The target is diphosphoinositol polyphosphate phosphohydrolase 1-like, from Comatulida, possibly just one domain of it.

Target sequence: MAREIRNKDSKMKKKTNSERTYYADGYRKRSASLCFRTSDFDEVLLVSSTGSPENWVVPGGGLEPDESAGDAAVRELKEEAGVIGRVGKHIGDFELEEGGKKKRTSVFCLVFEEELDEWLDKTESGRRRMWFNIKDALNELKKYKHSQSIYLEESLKTR

Starting minibinder: GKRRRLRIDSATVAPSEDDPDLRRVTLRGTLEVTDPDGASTTTPVVVEVAVIGDEPLILRREGAPPDDAEFADTVFEAARAAVRAS

Backbone model:
Amino acid sequence: MAREIRNKDSKMKKKTNSERTYYADGYRKRSASLCFRTSDFDEVLLVSSTGSPENWVVPGGGLEPDESAGDAAVRELKEEAGVIGRVGKHIGDFELEEGGKKKRTSVFCLVFEEELDEWLDKTESGRRRMWFNIKDALNELKKYKHSQSIYLEESLKTR
Amino acid sequence: GKRRRLRIDSATVAPSEDDPDLRRVTLRGTLEVTDPDGASTTTPVVVEVAVIGDEPLILRREGAPPDDAEFADTVFEAARAAVRAS
């Protein structure tokens, strides 16, 4: 039977990625995860950009249907960086228009609990993760995703 | 339902000491909310905006809800104008 050829459901991530959600005012729902290695908040986790792998970005992405922004921050951290983190303070909701697309990103502090050796984006795209001290993280973000350096700066003001 | 109107009354522009591409803009304004029966109230609004190059990023709002697209458009234009004038 031709059906015995395996390979089911390796596509679950792709179908999740095609579902974009929006607030009533048309802004895309997004979350971002500032995961700190310890409660001293001295190191933050970044992941390599898929579009420009030599650059580093804050983990994050769109909310799924009926998903809270805090749950999305935890899920995106796990999927993109292979890190389990406990959601902490909501830093703020940041509104940006880029290339005609309006986004509202809910930014959370998370506290690191566990690193996984294998994770979705590592397997799917070779995505890397790295802990950066705050100064180096700010410098990396200003070079490529300058708006995300603002997320990190704002988190430092509310510590 | 209720009708809302935002007026931007002033802007303060501050550069970032460690980031020459960044301007921080504080917008101060007034939100008028008019009931369907014509009664209106006004409340102060403060909006913090980071402008990176020419692209504004709203950081936080005081006195207005986040779910108003015309509010954000008014703020974005006011922030750009304030930076251009500084």

All structures and effects described here come from a structural model: they are plausible predictions, and none has been measured.

The first mutant changes isoleucine 58 to tryptophan and leucine 59 to methionine, in the binder's fourth strand. Ile58 pairs backbones with the target's Glu95 and lies against it, while Leu59 rests on the target's Phe94. In complex with the target, this variant is predicted to be affinity-reducing. Met59 extends to the target's Glu154, but Trp58 keeps only the backbone bond. Lost side-chain packing at 58 may be the cost.

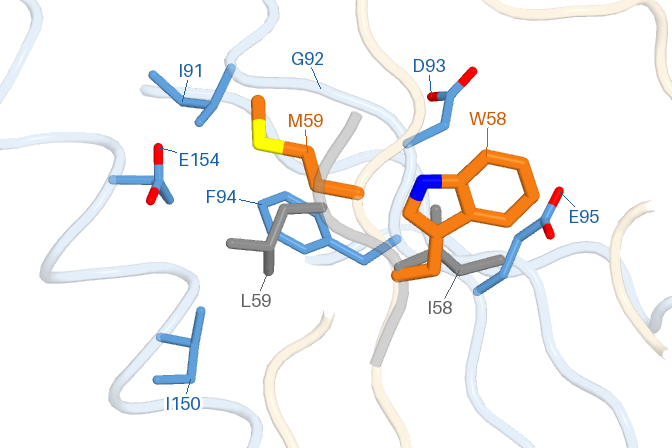
Isoleucine 58 to tryptophan and leucine 59 to methionine near the target's Phe94, Glu95 and Glu154, with old side chains gray, new ones orange and target residues blue. Here and below, any dashes link polar atoms that lie close in one sampled model; the text goes by what most predictions agree on, which may be fewer bonds.

The next mutant takes leucine 59 to glutamine and phenylalanine 76 to aspartate. Leu59 touches the target's Phe94, and Phe76, on the binder's helix, covers the target's Leu96 and Glu97. The predicted consequence is greatly weakened binding. Gln59 still meets Phe94, but Asp76 finds no lasting partner, and the binder's Ile58 stops packing against Glu95. Both mutations put polar groups by a hydrophobic patch, which probably suits it poorly.

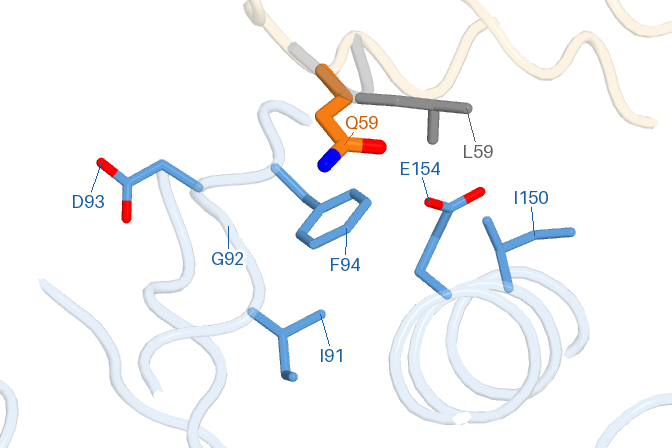
Leucine 59 to glutamine, beside the target's Phe94, Ile150 and Glu154.

Arginine 24 to histidine, in the second strand, comes with isoleucine 52 to leucine, in the third. Arg24 forms salt bridges with the target's Glu153 and Glu154, close to the like-charged Lys157; Ile52 sits against the target's His146 and Ser147. Modelled affinity is sharply reduced. Leu52 keeps both neighbors, whereas the shorter His24 holds on to nothing, making it the likelier culprit.

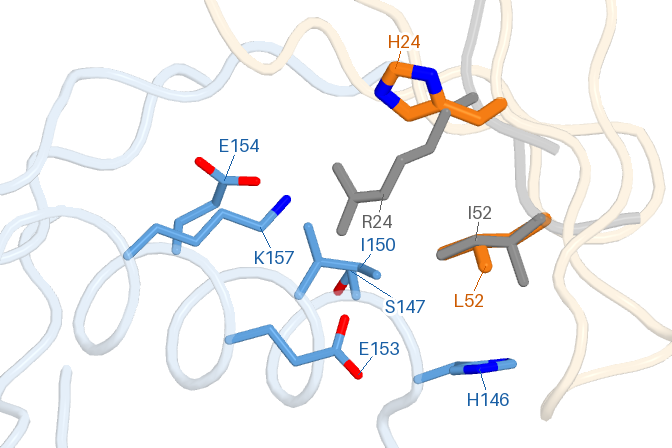
Arginine 24 to histidine and isoleucine 52 to leucine, with the target's His146, Ser147, Glu153 and Glu154.

Another mutant changes isoleucine 58 to arginine and, in the helix, alanine 69 to tyrosine. Ile58 lies along the target's Glu95, and Ala69 only grazes the target's Asp25. For the complex, this is computed to be an affinity-reducing change. Arg58 gains a salt bridge to Glu95, and Tyr69 hydrogen-bonds to the target's Asp93 and leans on Glu95 and Arg104. However, the binder's Arg61 loses its own bridge to Glu95, Arg24 its bridge to Glu154, and Leu57 its contact with the target's Ile150. The new interactions seem to come at the expense of existing ones.

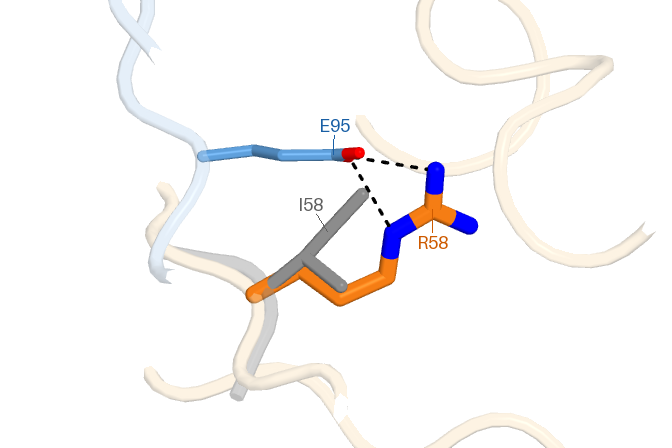
Isoleucine 58 to arginine, next to the target's Glu95.

Now arginine 24 goes to glutamine and leucine 57 to tyrosine. Arg24 bridges the target's Glu153 and Glu154, while Leu57, in the fourth strand, nestles among the target's Phe94, Leu96, Ser147 and Ile150. The expected consequence is much weaker binding. The model cannot place the binder reliably, so there are no contacts to interpret. Removing a charge pair while crowding a hydrophobic pocket is one possible explanation.

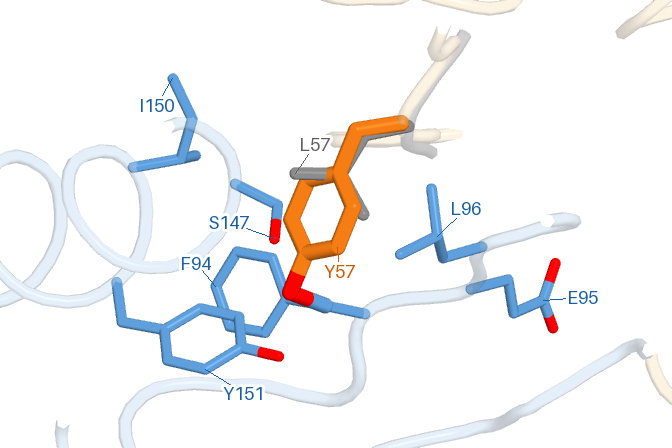
Leucine 57 to tyrosine, among the target's Phe94, Leu96, Ser147 and Ile150.

The following mutant combines aspartate 18 to leucine with arginine 24 to tyrosine. Asp18, in a loop, brushes the target's Lys142, and Arg24 pairs with the target's Glu153 and Glu154. Predicted affinity improves, and this mutant replaces the starting design as the incumbent. Leu18 makes a backbone hydrogen bond to Lys142 and lies against Glu153, to which Tyr24 hydrogen-bonds. The binder's Arg60 takes over the bridge to Glu154. Neutral Tyr24 may keep a polar link without repelling the target's Lys157, though either mutation could supply the gain.

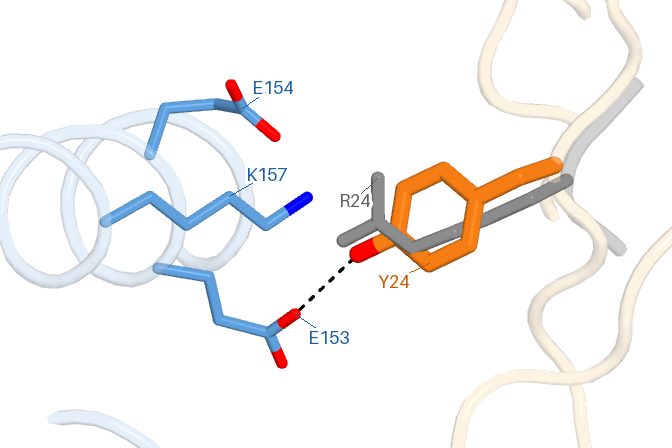
Arginine 24 to tyrosine, facing the target's Glu153, Glu154 and Lys157.

On this new incumbent, leucine 57 goes to tyrosine and arginine 61 to glutamate. Leu57 here touches the target's Phe94 and Leu96; Arg61, on the same strand, bridges to the target's Glu95, near Arg104. The model marks this variant as strongly affinity-reducing. Tyr57 reaches Ser147 and Ile150 but leaves Phe94, and Glu61 faces Glu95 with the same charge. The binder's Phe76 also comes off Leu96. Charge repulsion and an oversized ring could both contribute.

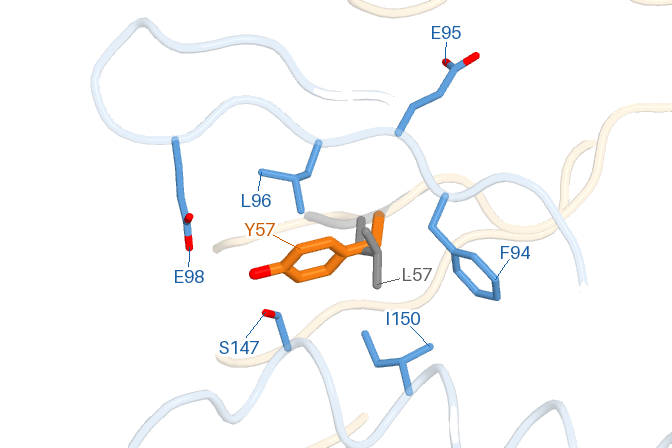
Leucine 57 to tyrosine, with the target's Phe94, Leu96, Ser147 and Ile150.

Glutamate 55 to aspartate is then paired with arginine 60 to valine, both in the fourth strand. Glu55 scarcely meets the target's Glu97, and Arg60 bridges to the target's Glu154. The computed consequence is severely weakened binding. Asp55 has no stable contact. Val60 pairs backbones with the target's Asp93 and touches Glu95, but this apparently cannot offset losing the salt bridge, along with the hold of the binder's Phe76 on Leu96.

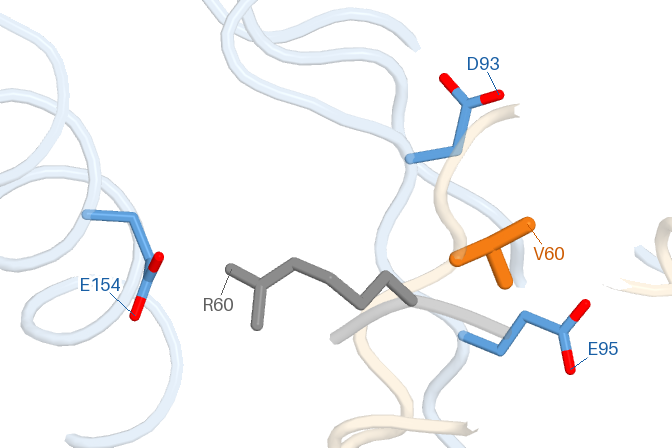
Arginine 60 to valine, near the target's Asp93, Glu95 and Glu154.

Next come arginine 60 to glutamate and, in a loop, aspartate 68 to histidine. Arg60 holds the target's Glu154, while Asp68 just skims the target's Asp25. Expected affinity falls steeply. His68 makes no persistent contact. Glu60 bonds to the backbone of the target's Asp93 but puts a negative charge beside both Asp93 and Glu95, and the binder's Arg61 loses its bridge. Together with the valine result, this suggests that a positive charge at 60 is worth keeping.

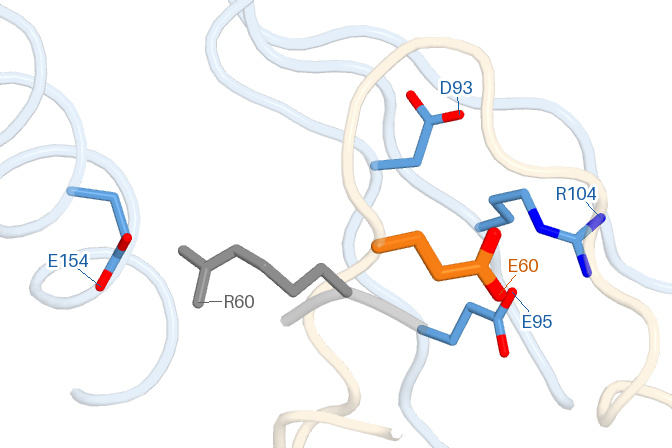
Arginine 60 to glutamate, with the target's Asp93, Glu95, Arg104 and Glu154.

Another pair is aspartate 67 to valine, in that same loop, and alanine 72 to leucine, in the helix. Asp67 rests against the target's Asp25, and Ala72 is only just within reach of the target's Tyr27. In the modelled complex, this is a strongly affinity-reducing change. Leu72 meets Tyr27 and Glu95, but Val67 makes only glancing contacts. Across the interface, the binder's Leu22 leaves Ile150 and Tyr24 loses its bond to Glu153, so a local gain may be unsettling the wider fit.

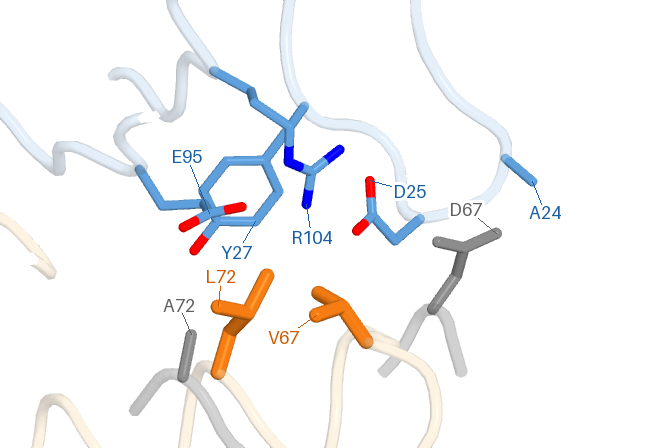
Aspartate 67 to valine and alanine 72 to leucine, near the target's Asp25, Tyr27 and Glu95.

Tyrosine 24 to phenylalanine accompanies leucine 59 to histidine. Tyr24 hydrogen-bonds to the target's Glu153, and Leu59 lies against the target's Phe94 and Glu154. The predicted result is far weaker binding. Lacking the hydroxyl, Phe24 makes only faint contact. His59 keeps both neighbors, but the binder's Ile58 and Phe76 lose packing. The missing hydrogen bond and a polar ring against Phe94 are both plausible causes.

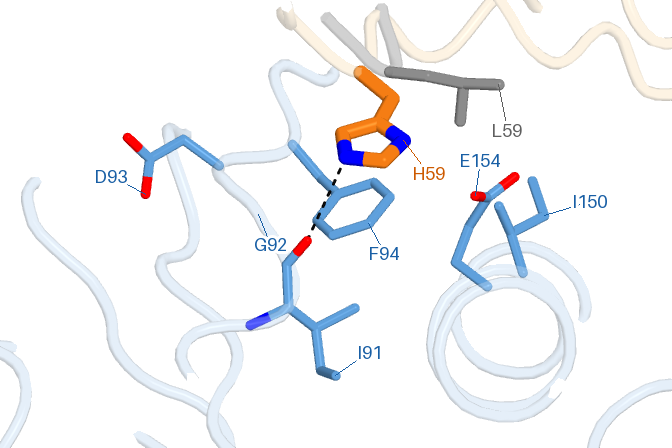
Leucine 59 to histidine, beside the target's Phe94, Ile150 and Glu154.

Then tyrosine 24 goes to tryptophan and isoleucine 52 to glutamate. Tyr24 bonds to the target's Glu153, while Ile52 touches the target's His146 and Ile150. Computed affinity is reduced. Trp24 preserves the hydrogen bond and adds packing, but Glu52 hardly engages. The binder shifts, pulling its Leu57 off Phe94 and Leu96 and breaking the backbone bond from Ile58 to Glu95. I suspect the charge at a hydrophobic position, although tryptophan's bulk could also be responsible.

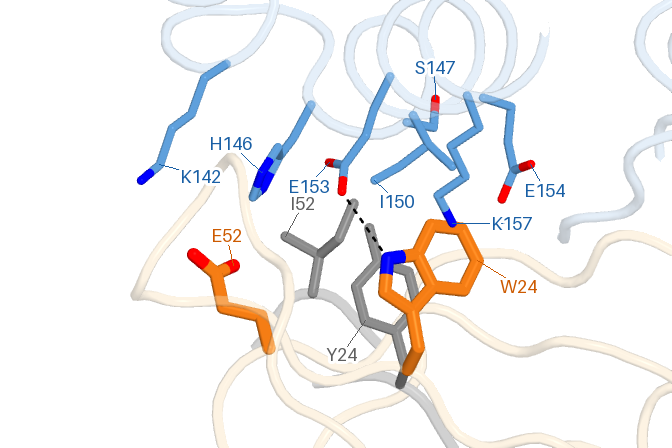
Tyrosine 24 to tryptophan and isoleucine 52 to glutamate, with the target's His146, Ile150 and Glu153.

The next mutant takes glutamate 55 to glutamine and leucine 59 to methionine. Glu55 is in marginal contact with the target's Glu97, and Leu59 touches the target's Phe94 and Glu154. This variant is predicted to be affinity-enhancing, and it becomes the incumbent. Gln55 hydrogen-bonds to the backbone of Glu97, and Met59 adds the target's Ile150 to its neighbors. Shedding a negative charge near an acidic strand probably helps, as may a longer, flexible hydrophobe. Met59 also appeared in the unfavorable first mutant, so its value may depend on its company.

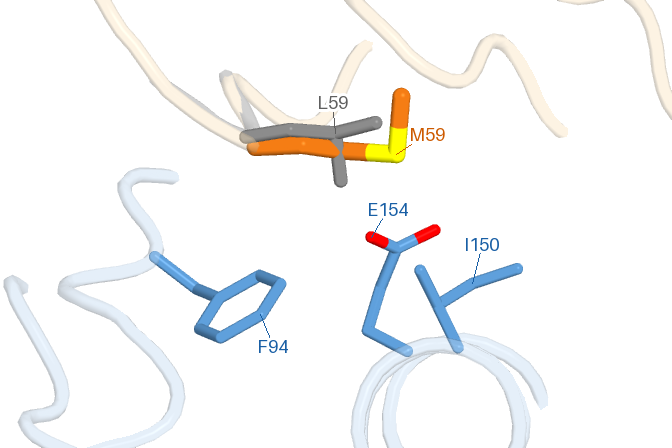
Leucine 59 to methionine, among the target's Phe94, Ile150 and Glu154.

From there, aspartate 68 goes to proline and phenylalanine 76 to valine. Asp68 lightly touches the target's Asp25, and Phe76 covers the target's Leu96. The modelled consequence is weakened binding. Neither new residue keeps a contact, the binder moves, and its Met59 loses Ile150. Valine is probably too short to reach Leu96, though proline may also distort the loop.

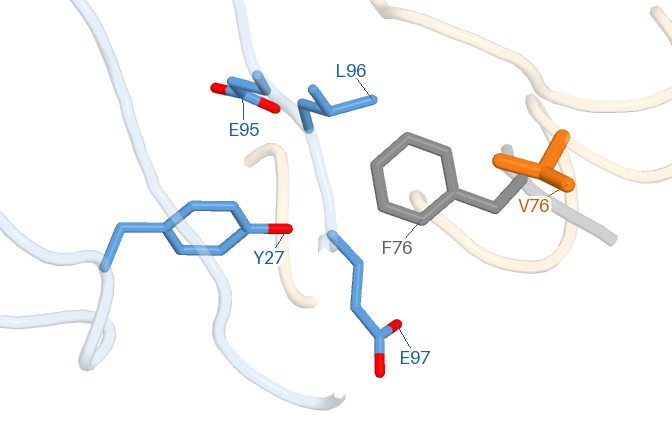
Phenylalanine 76 to valine, near the target's Leu96 and Glu97.

Leucine 22 to valine, in the second strand, comes with alanine 72 to isoleucine. Leu22 lies against the target's Ile150, and Ala72 now rests on the target's Tyr27. Predicted affinity improves, making this the incumbent. Both new residues keep the same partners, while the binder's Leu18 and Asp19 regain contacts with the target's Lys142. Isoleucine may cover Tyr27 more fully, but the contacts do not clearly explain the gain.

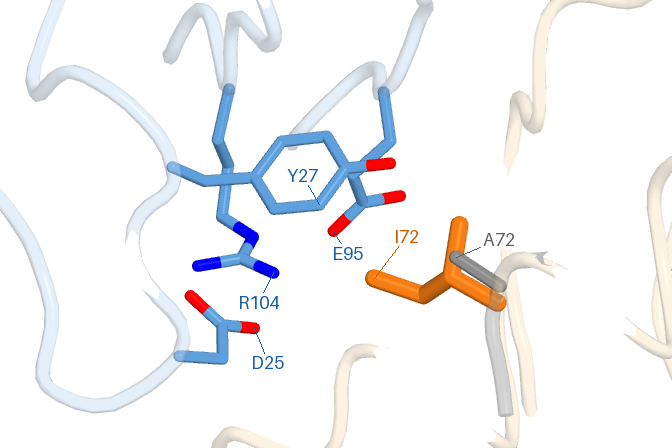
Alanine 72 to isoleucine, with the target's Asp25, Tyr27 and Glu95.

That mutant is the best overall, with predicted binding far better than at the start and a confidently modelled interface. It carries Leu18, Val22, Tyr24, Gln55, Met59 and Ile72.

Final sequence: GKRRRLRIDSATVAPSELDPDVRYVTLRGTLEVTDPDGASTTTPVVVEVAVIGDQPLIMRREGAPPDDAEFIDTVFEAARAAVRAS

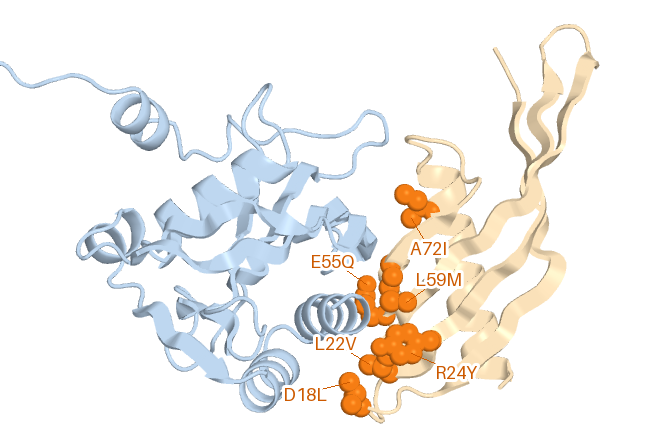
The whole final complex, with the target pale blue, the binder pale orange and side chains that differ from the start as orange spheres.

Since every mutation arrives with a partner, preferences at single positions remain inferences. The predictions favor a binder whose fourth strand pairs with the target's Glu95 through Ile58, with Leu57 and Met59 filling the hydrophobic surface around the target's Phe94, Leu96 and Ile150. Around that core, they favor aliphatic side chains at binder positions 22 and 52 against the target's Ile150 and His146, isoleucine at 72 against Tyr27, and a large aromatic at 76 over Leu96.

At the polar rim, they favor the binder's Arg60 and Arg61 opposite the target's Glu154 and Glu95, Tyr24 donating a hydrogen bond to Glu153 with Leu18 alongside, and neutral Gln55 at the backbone of Glu97. They argue against acids at binder positions 60 and 61, polar residues at 52, 59 and 76, bulkier side chains at 57 and 58, and new contacts that displace the existing ones.